# Reading a minibinder interface on a RusA family endodeoxyribonuclease

The surface covered by this binder is mostly one face of a helix, where exposed valines and a serine lie among charged side chains, together with neighbouring loops and a strand. It belongs to a RusA family crossover junction endodeoxyribonuclease from the Terrabacteria group. All structures and binding outcomes here are computed predictions, and none comes from an assay.

Target sequence: MSVSFRVGFVHGLQRHRMTRGGHAYDTERNVVDKSEIAACYRNACHASPRSRPTCAPRRVPVAVDVYIQRPLPMSRPKRCDGEDDTYKPDADNVAKLVLDALSGVAYEDDAQVVRVCVTKARRRRGVDEHMTVTIRRPDWGDR

Starting minibinder, 72 residues: ERVYLALRSRDSGKPRVLVPSPALEERLRSDPEFVERLEKDGGYDNVRLLDEAELERFARENGLDVAEIRRQ

In silico complex, binder last:
Amino acid sequence: MSVSFRVGFVHGLQRHRMTRGGHAYDTERNVVDKSEIAACYRNACHASPRSRPTCAPRRVPVAVDVYIQRPLPMSRPKRCDGEDDTYKPDADNVAKLVLDALSGVAYEDDAQVVRVCVTKARRRRGVDEHMTVTIRRPDWGDR
Amino acid sequence: ERVYLALRSRDSGKPRVLVPSPALEERLRSDPEFVERLEKDGGYDNVRLLDEAELERFARENGLDVAEIRRQ
């Protein structure tokens, strides 16, 4: 059984900031983006017809899929529709933001995530920027 | 009284409204420069807090679903 949800932006995790005293703190954008990702997850859980814990208990393995869809910018010619998305943000930075946002929300500890798959889909004219995040049990394909 | 955070993506121009998480609420309360830095460096603009009446007006003006926002 899996939970999938849509997030209406595509961002990577920003580096933390430093106070004048040298203490690290999370960036304002990270805090806002993580708040929204967590809210989208909780909404998807509440819409599920099957009841289960929203936060996977310690040591329960989790797989996370992140599917990224960016629009072809209007500045690009229409003939470029379907081009590969080889632009920022980096796939691993997007995954890191998503995984950090869901820590303590979909699972207690990032260590529980045993598989991460991130796809930057080809860019399409006329679509809204979004990502589809799926939280599921890992499937090892045992015979 | 419940508060909402309204903002606009500088890149897409898309308006968004969210119910802040407890962590976000704490940052908004404890850091008087949070919104200024978010607008300066975070890639969002038109950032402001809304009460319930302001939420209804903002959502109407921007074609957003108030009921969906409140369910967050």

Initially, binder Leu24, Phe34 and Leu38 gather around target Val32, and binder Ser21 hydrogen-bonds to target Ser35. Salt bridges surround this centre: binder Arg27 and Arg37 pair with target Glu28, binder Arg16 with target Glu36, and binder Asp41 with target Arg17. Each candidate is made from, and compared with, the best design so far, called the parent sequence.

## Candidate 1

Leu7→Ser/Arg37→Asp/Gly42→Tyr has a strongly unfavorable predicted effect on binding. Arg37, in the binder's second helix, lies against target Glu28 and forms a salt bridge with it, while Leu7 and Gly42 only graze the target. The variant has no reliable docked structure. Aspartate plausibly turns attraction into repulsion, though the other mutations may share responsibility.

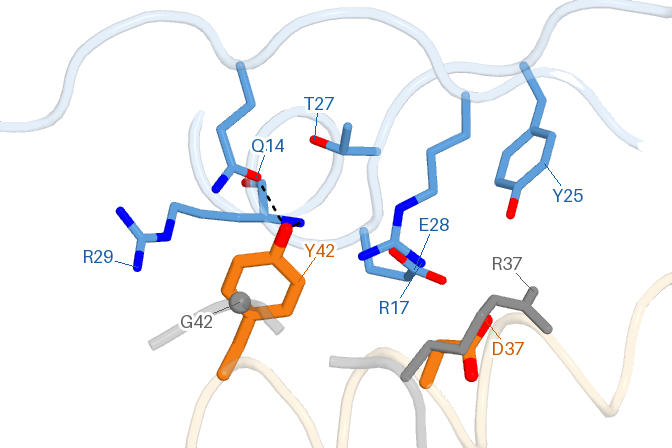
Gly42→Tyr and Arg37→Asp near target Arg17, Glu28 and Arg29, with old side chains gray, new ones orange and target residues blue. Throughout, dashed lines are the polar contacts of just the one model drawn; the text goes by what most predictions agree on, which may be fewer bonds.

## Candidate 2

With Leu18→Gln/Phe34→Arg, predicted binding suffers greatly. In the parent sequence, Phe34 rests on target Glu28 and Val32, and Leu18, on the second strand, lightly meets target Val32, Ser35 and Glu36. The variant cannot be placed with confidence. Both replacements are polar, which probably makes them poor covers for an exposed valine.

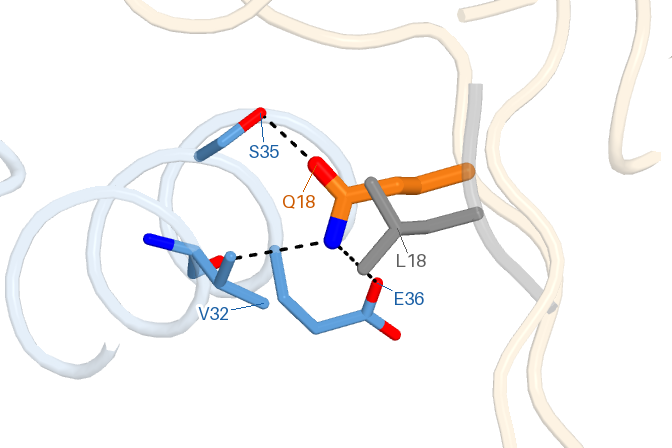
Leu18→Gln beside target Val32, Ser35 and Glu36.

## Candidate 3

The Arg27→Tyr/Phe34→Trp/Arg71→Tyr variant is predicted to bind far less well than the parent sequence. Arg27, in the binder's first helix, hydrogen-bonds to the backbone of target Asp26 and pairs with Glu28; binder Arg71 scarcely reaches target Asn43. No dependable complex emerges, so we can only infer that the lost charge at 27, or the larger ring at 34, is costly.

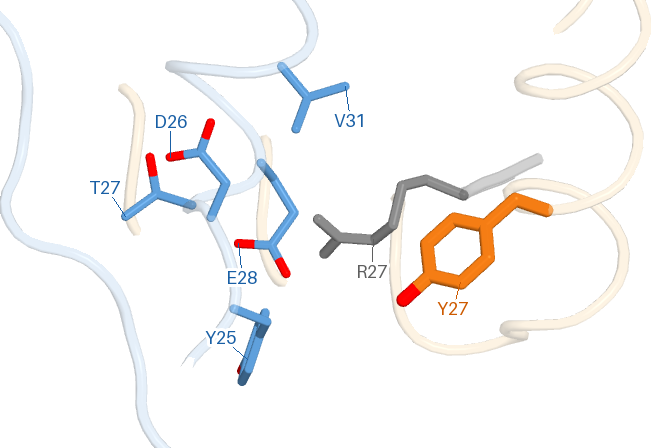
Arg27→Tyr overlaid on the parent pose, near target Asp26, Glu28 and Val31.

## Candidate 4

The outcome of Lys14→Phe/Leu18→Ala/Gly42→Ile is a large loss of predicted binding. Binder Lys14 has no stable partner at this stage, and Leu18 and Gly42 make only glancing contacts, so the parent interface explains little. The variant's placement is uncertain. One possibility is that branched isoleucine distorts a loop that relies on glycine's flexibility.

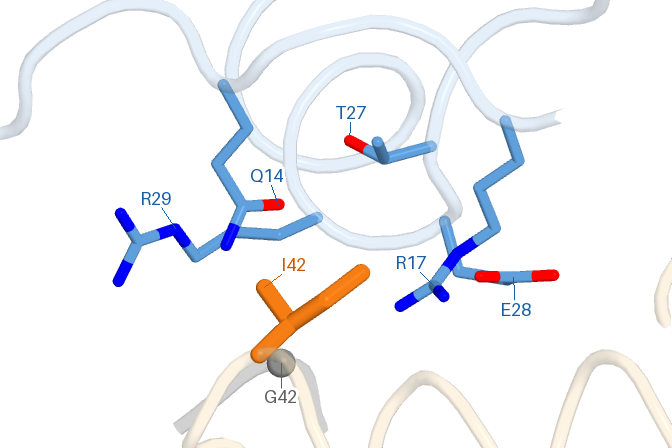
Gly42→Ile overlaid on the parent pose, near target Arg17, Glu28 and Arg29.

## Candidate 5

Leu5→Lys/Arg37→Leu/Asp41→Glu is computed to be highly unfavorable for binding. Leucine cannot keep Arg37's salt bridge to target Glu28, and glutamate lengthens the side chain that pairs with target Arg17. Lysine also puts a charge where Leu5 brushes target Val32. Any of these could matter, and there is no trustworthy bound model to distinguish them.

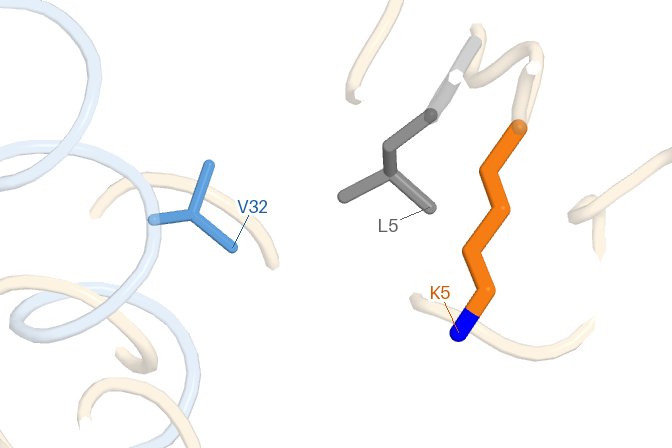
Leu5→Lys overlaid on the parent pose, beside target Val32.

## Candidate 6

With Lys40→Arg/Asn46→Asp, predicted binding improves. Neither position holds a steady contact with the target before or after, and binder Leu38 and Tyr44 actually lose their packing against target Arg29. The contacts do not explain the gain. Both mutations enter the parent sequence.

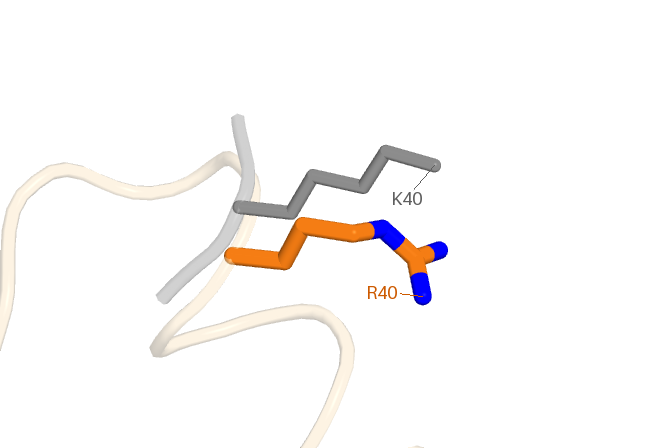
Lys40→Arg, with no target residue near enough to draw.

## Candidate 7

The Glu1→Gln/Ser21→Gly/Leu55→Ala variant outperforms the parent sequence in predicted binding. In its loop, Gly21 gives up serine's packing against target Ser35 but keeps the backbone hydrogen bond, which needs no side chain. Binder positions 1 and 55 make no lasting contact. Elsewhere, binder Lys14 gains a hydrogen bond to the backbone of target Gly8, and Phe34 now reaches target Val31. The binder may settle more closely, but no single mutation can be credited. All three are carried forward.

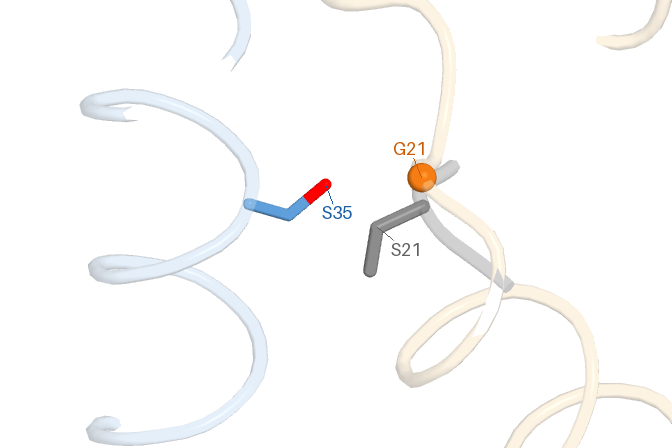
Ser21→Gly beside target Ser35.

## Candidate 8

The result of Arg27→Tyr/Asp31→Glu/Phe34→Asn is a steep fall in predicted binding. Binder Phe34 covers target Glu28, Val31 and Val32, a job for which small, polar asparagine seems ill suited. Tyrosine cannot replace Arg27's salt bridge to target Glu28, and binder position 31 remains acidic near that same glutamate. These are inferences, since the variant has no well-defined binding mode.

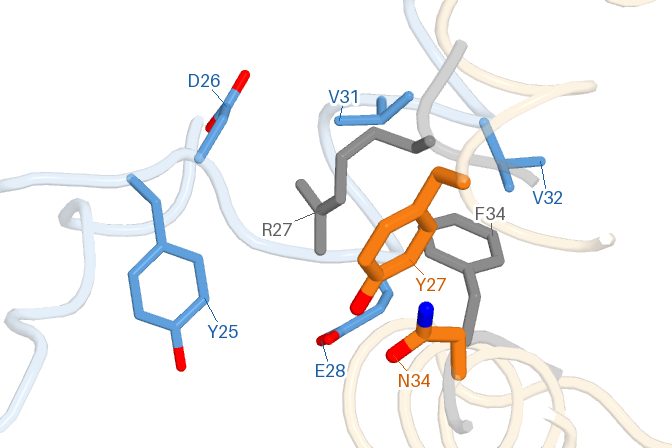
Arg27→Tyr and Phe34→Asn overlaid on the parent pose, near target Asp26, Glu28, Val31 and Val32.

## Candidate 9

Leu18→Phe has a favorable predicted effect on binding. Leucine packs only against target Glu36, whereas phenylalanine spans Val32, Ser35, Glu36 and Ala39. The broad ring probably fills space along successive turns of the target helix.

Binder Lys14 and Arg16 also gain packing against target Gly8, and Lys14 forms a salt bridge with target Asp128. Binder Arg27 loses its hold on target Asp26 and Val31, while binder Asp31 is no longer close to the like charge of target Glu28. Because the mutation is made alone, the net gain belongs to Phe18, which joins the parent sequence.

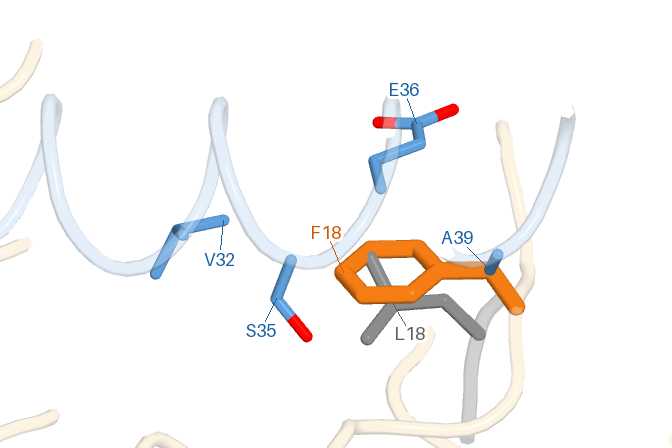
Leu18→Phe beside target Val32, Ser35, Glu36 and Ala39.

## Candidate 10

With Leu5→Gly/Arg16→Leu, modelled binding suffers severely. Binder Arg16 lies against target Gly8, Phe9 and Glu36 and forms a salt bridge with the glutamate. Leucine has neither its reach nor its charge, and glycine may destabilize the binder's first strand. No convincing complex is predicted.

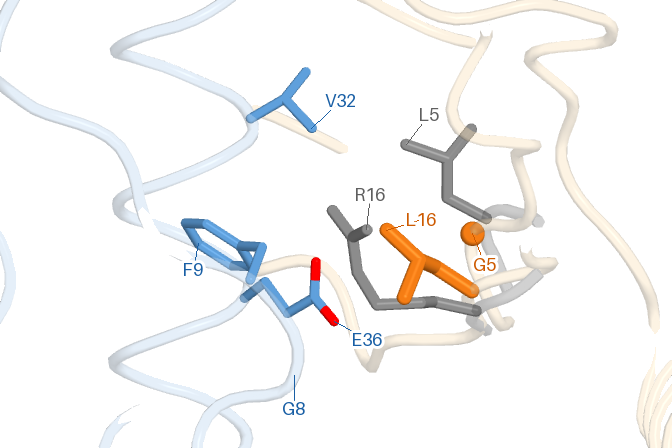
Arg16→Leu and Leu5→Gly overlaid on the parent pose, near target Gly8, Phe9, Val32 and Glu36.

## Candidate 11

The Val19→Gln variant roughly matches the parent sequence in predicted binding. Either side chain only skims target Ser35, Ala39 and Arg42, suggesting that this loop position contributes little despite adjoining Phe18. Valine stays.

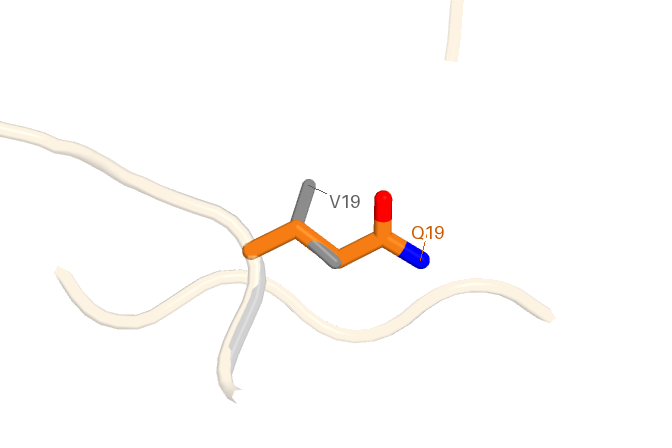
Val19→Gln, with no target residue close enough to show.

## Candidate 12

The outcome of Leu5→Met/Lys14→Gln/Gly21→Met is no real change in predicted binding. Met5 packs against target Val32, and Met21 keeps its backbone hydrogen bond while adding contact with target Ser35, Ala38 and Arg42. However, Gln14 loses the salt bridge to target Asp128 and the hydrogen bond to Glu129, and binder Phe18 slips off target Val32. Gains and losses may cancel. The parent sequence is retained.

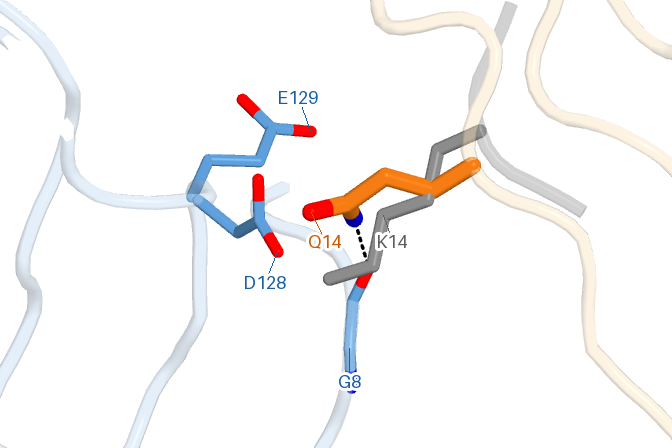
Lys14→Gln near target Gly8, Asp128 and Glu129.

## Candidate 13

Lys14→Gln/Arg27→Lys/Glu68→Gly is computed to be about neutral for binding. Gln14 trades lysine's salt bridge and its bonds to the target backbone for a hydrogen bond and packing with target Asp128. Gly68 gives up a hydrogen bond to target Asn43, and binder position 27 is marginal with either residue. New contacts, from binder Arg16 to the backbone of target Gly8 and from binder Arg71 to target His46, may compensate. None of the mutations is kept.

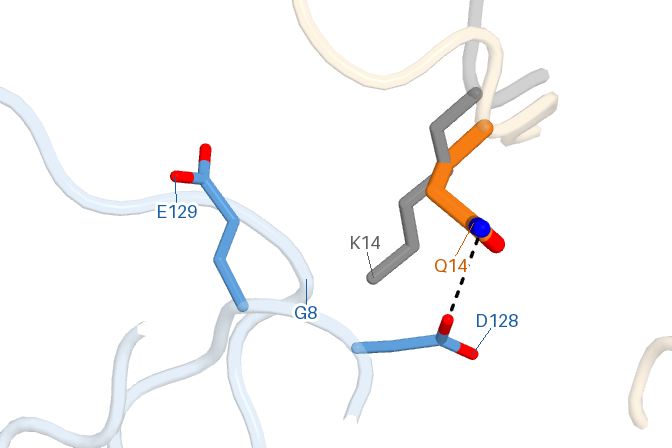
Lys14→Gln alongside target Gly8, Asp128 and Glu129.

## Candidate 14

With Phe18→Leu/Tyr44→Arg, predicted binding drops sharply. Leu18 loses the ring's contacts with target Val32 and Ala39. Arg44 still lies against target His11 and Arg29 but lacks tyrosine's hydrogen bond to Asp33, an acid that now has binder Asp45 nearby. Binder Lys14 also releases target Gly8 and Glu129. Leucine is already the poorer predicted choice at 18, and arginine probably adds to the cost.

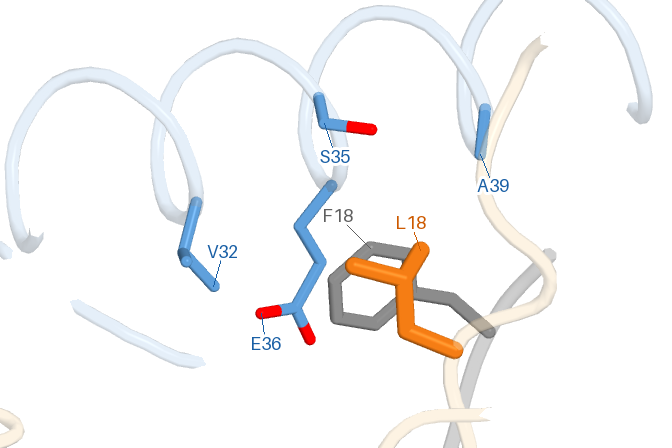
Phe18→Leu beside target Val32, Ser35, Glu36 and Ala39.

## Candidate 15

The Pro20→Ser/Arg27→Glu/Leu38→Phe variant falls far short of the parent sequence in predicted binding. The binder docks differently: Glu27 meets target Ala39 and pairs with Arg42, Phe38 touches target Val31 in place of Glu28 and Val32, and Ser20 loses proline's faint contact with target Ser35. An acid near target Glu28, or added bulk at binder position 38, may disfavor the original arrangement. Notice that a new salt bridge need not mean a better interface.

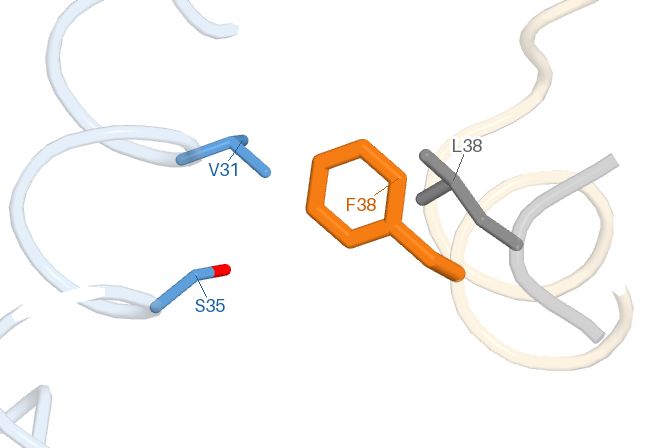
Leu38→Phe near target Val31 and Ser35, with the parent binder overlaid on the new pose.

## Candidate 16

The result of Phe18→Leu/Gly21→Ser/Ala55→Phe is a major loss of predicted binding. Leu18 packs only against target Glu36, Ser21 regains packing with target Ser35, and Phe55 makes no stable contact. Binder Lys14 again releases target Gly8 and Glu129, while binder Asp31 and Arg37 approach the like charges of target Glu28 and Arg17, respectively. Losing the ring at 18 likely explains part of the decline.

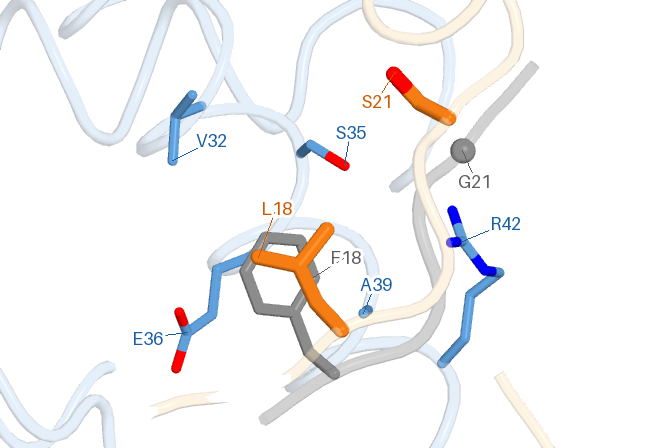
Phe18→Leu and Gly21→Ser near target Val32, Ser35, Glu36, Ala39 and Arg42.

## Candidate 17

Leu5→Phe/Pro20→Tyr/Gly42→Glu has a strongly unfavorable predicted effect on binding. The original residues merely brush target Val32, Ser35 and Arg29, respectively, and the variant cannot be docked reliably, so contacts offer little explanation. Replacing proline and glycine may reshape the binder's loops.

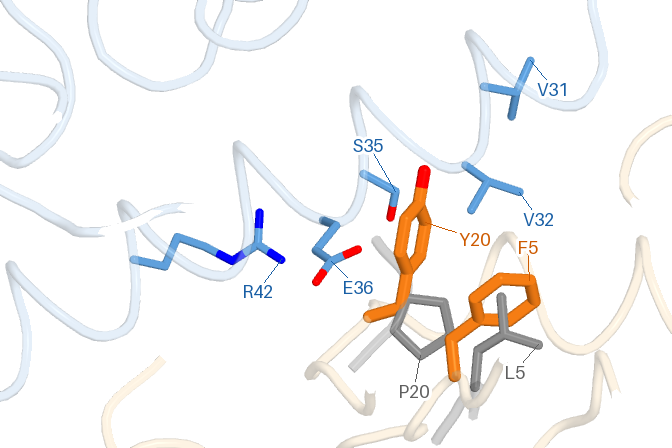
Pro20→Tyr and Leu5→Phe overlaid on the parent pose, near target Val31, Val32, Ser35, Glu36 and Arg42.

## What this target wants from a binder

The best design is candidate 9: QRVYLALRSRDSGKPRVFVPGPALEERLRSDPEFVERLERDGGYDDVRLLDEAEAERFARENGLDVAEIRRQ

It carries Glu1→Gln/Leu18→Phe/Ser21→Gly/Lys40→Arg/Asn46→Asp/Leu55→Ala. Its interface is modelled with confidence, and its predicted binding is far better than that of the starting design.

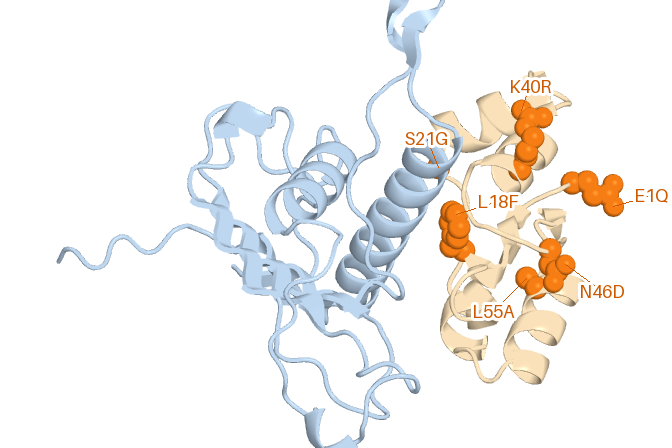
The whole final complex, with the target pale blue, the binder pale orange and side chains that differ from the start as orange spheres.

The predictions favor a hydrophobic centre over the target helix. Binder Leu24, Phe34 and Leu38 cover the patch around target Val31 and Val32, and phenylalanine at binder position 18 extends that cover to target Ala39. This ring is the only improvement isolated by a single mutation.

Around the centre, they favor complementary polar groups: binder Arg16 for target Glu36, Arg37 for target Glu28, Asp41 for target Arg17, and Tyr44 for target Asp33. Binder position 21 bonds to target Ser35 through the backbone with every residue tried. The rim appears more forgiving, with glutamine accepted at binder position 19 and, in combination, glutamine at 14, lysine at 27 and glycine at 68.

The predictions disfavor smaller or polar residues at binder position 18, replacement of Phe34 or Tyr44, loss of positive charge at 16, 27 or 37, and substitution of the loop residues Pro20 and Gly42. Most of these warnings come from candidates with several mutations, so they mark likely risks whose individual costs remain unresolved.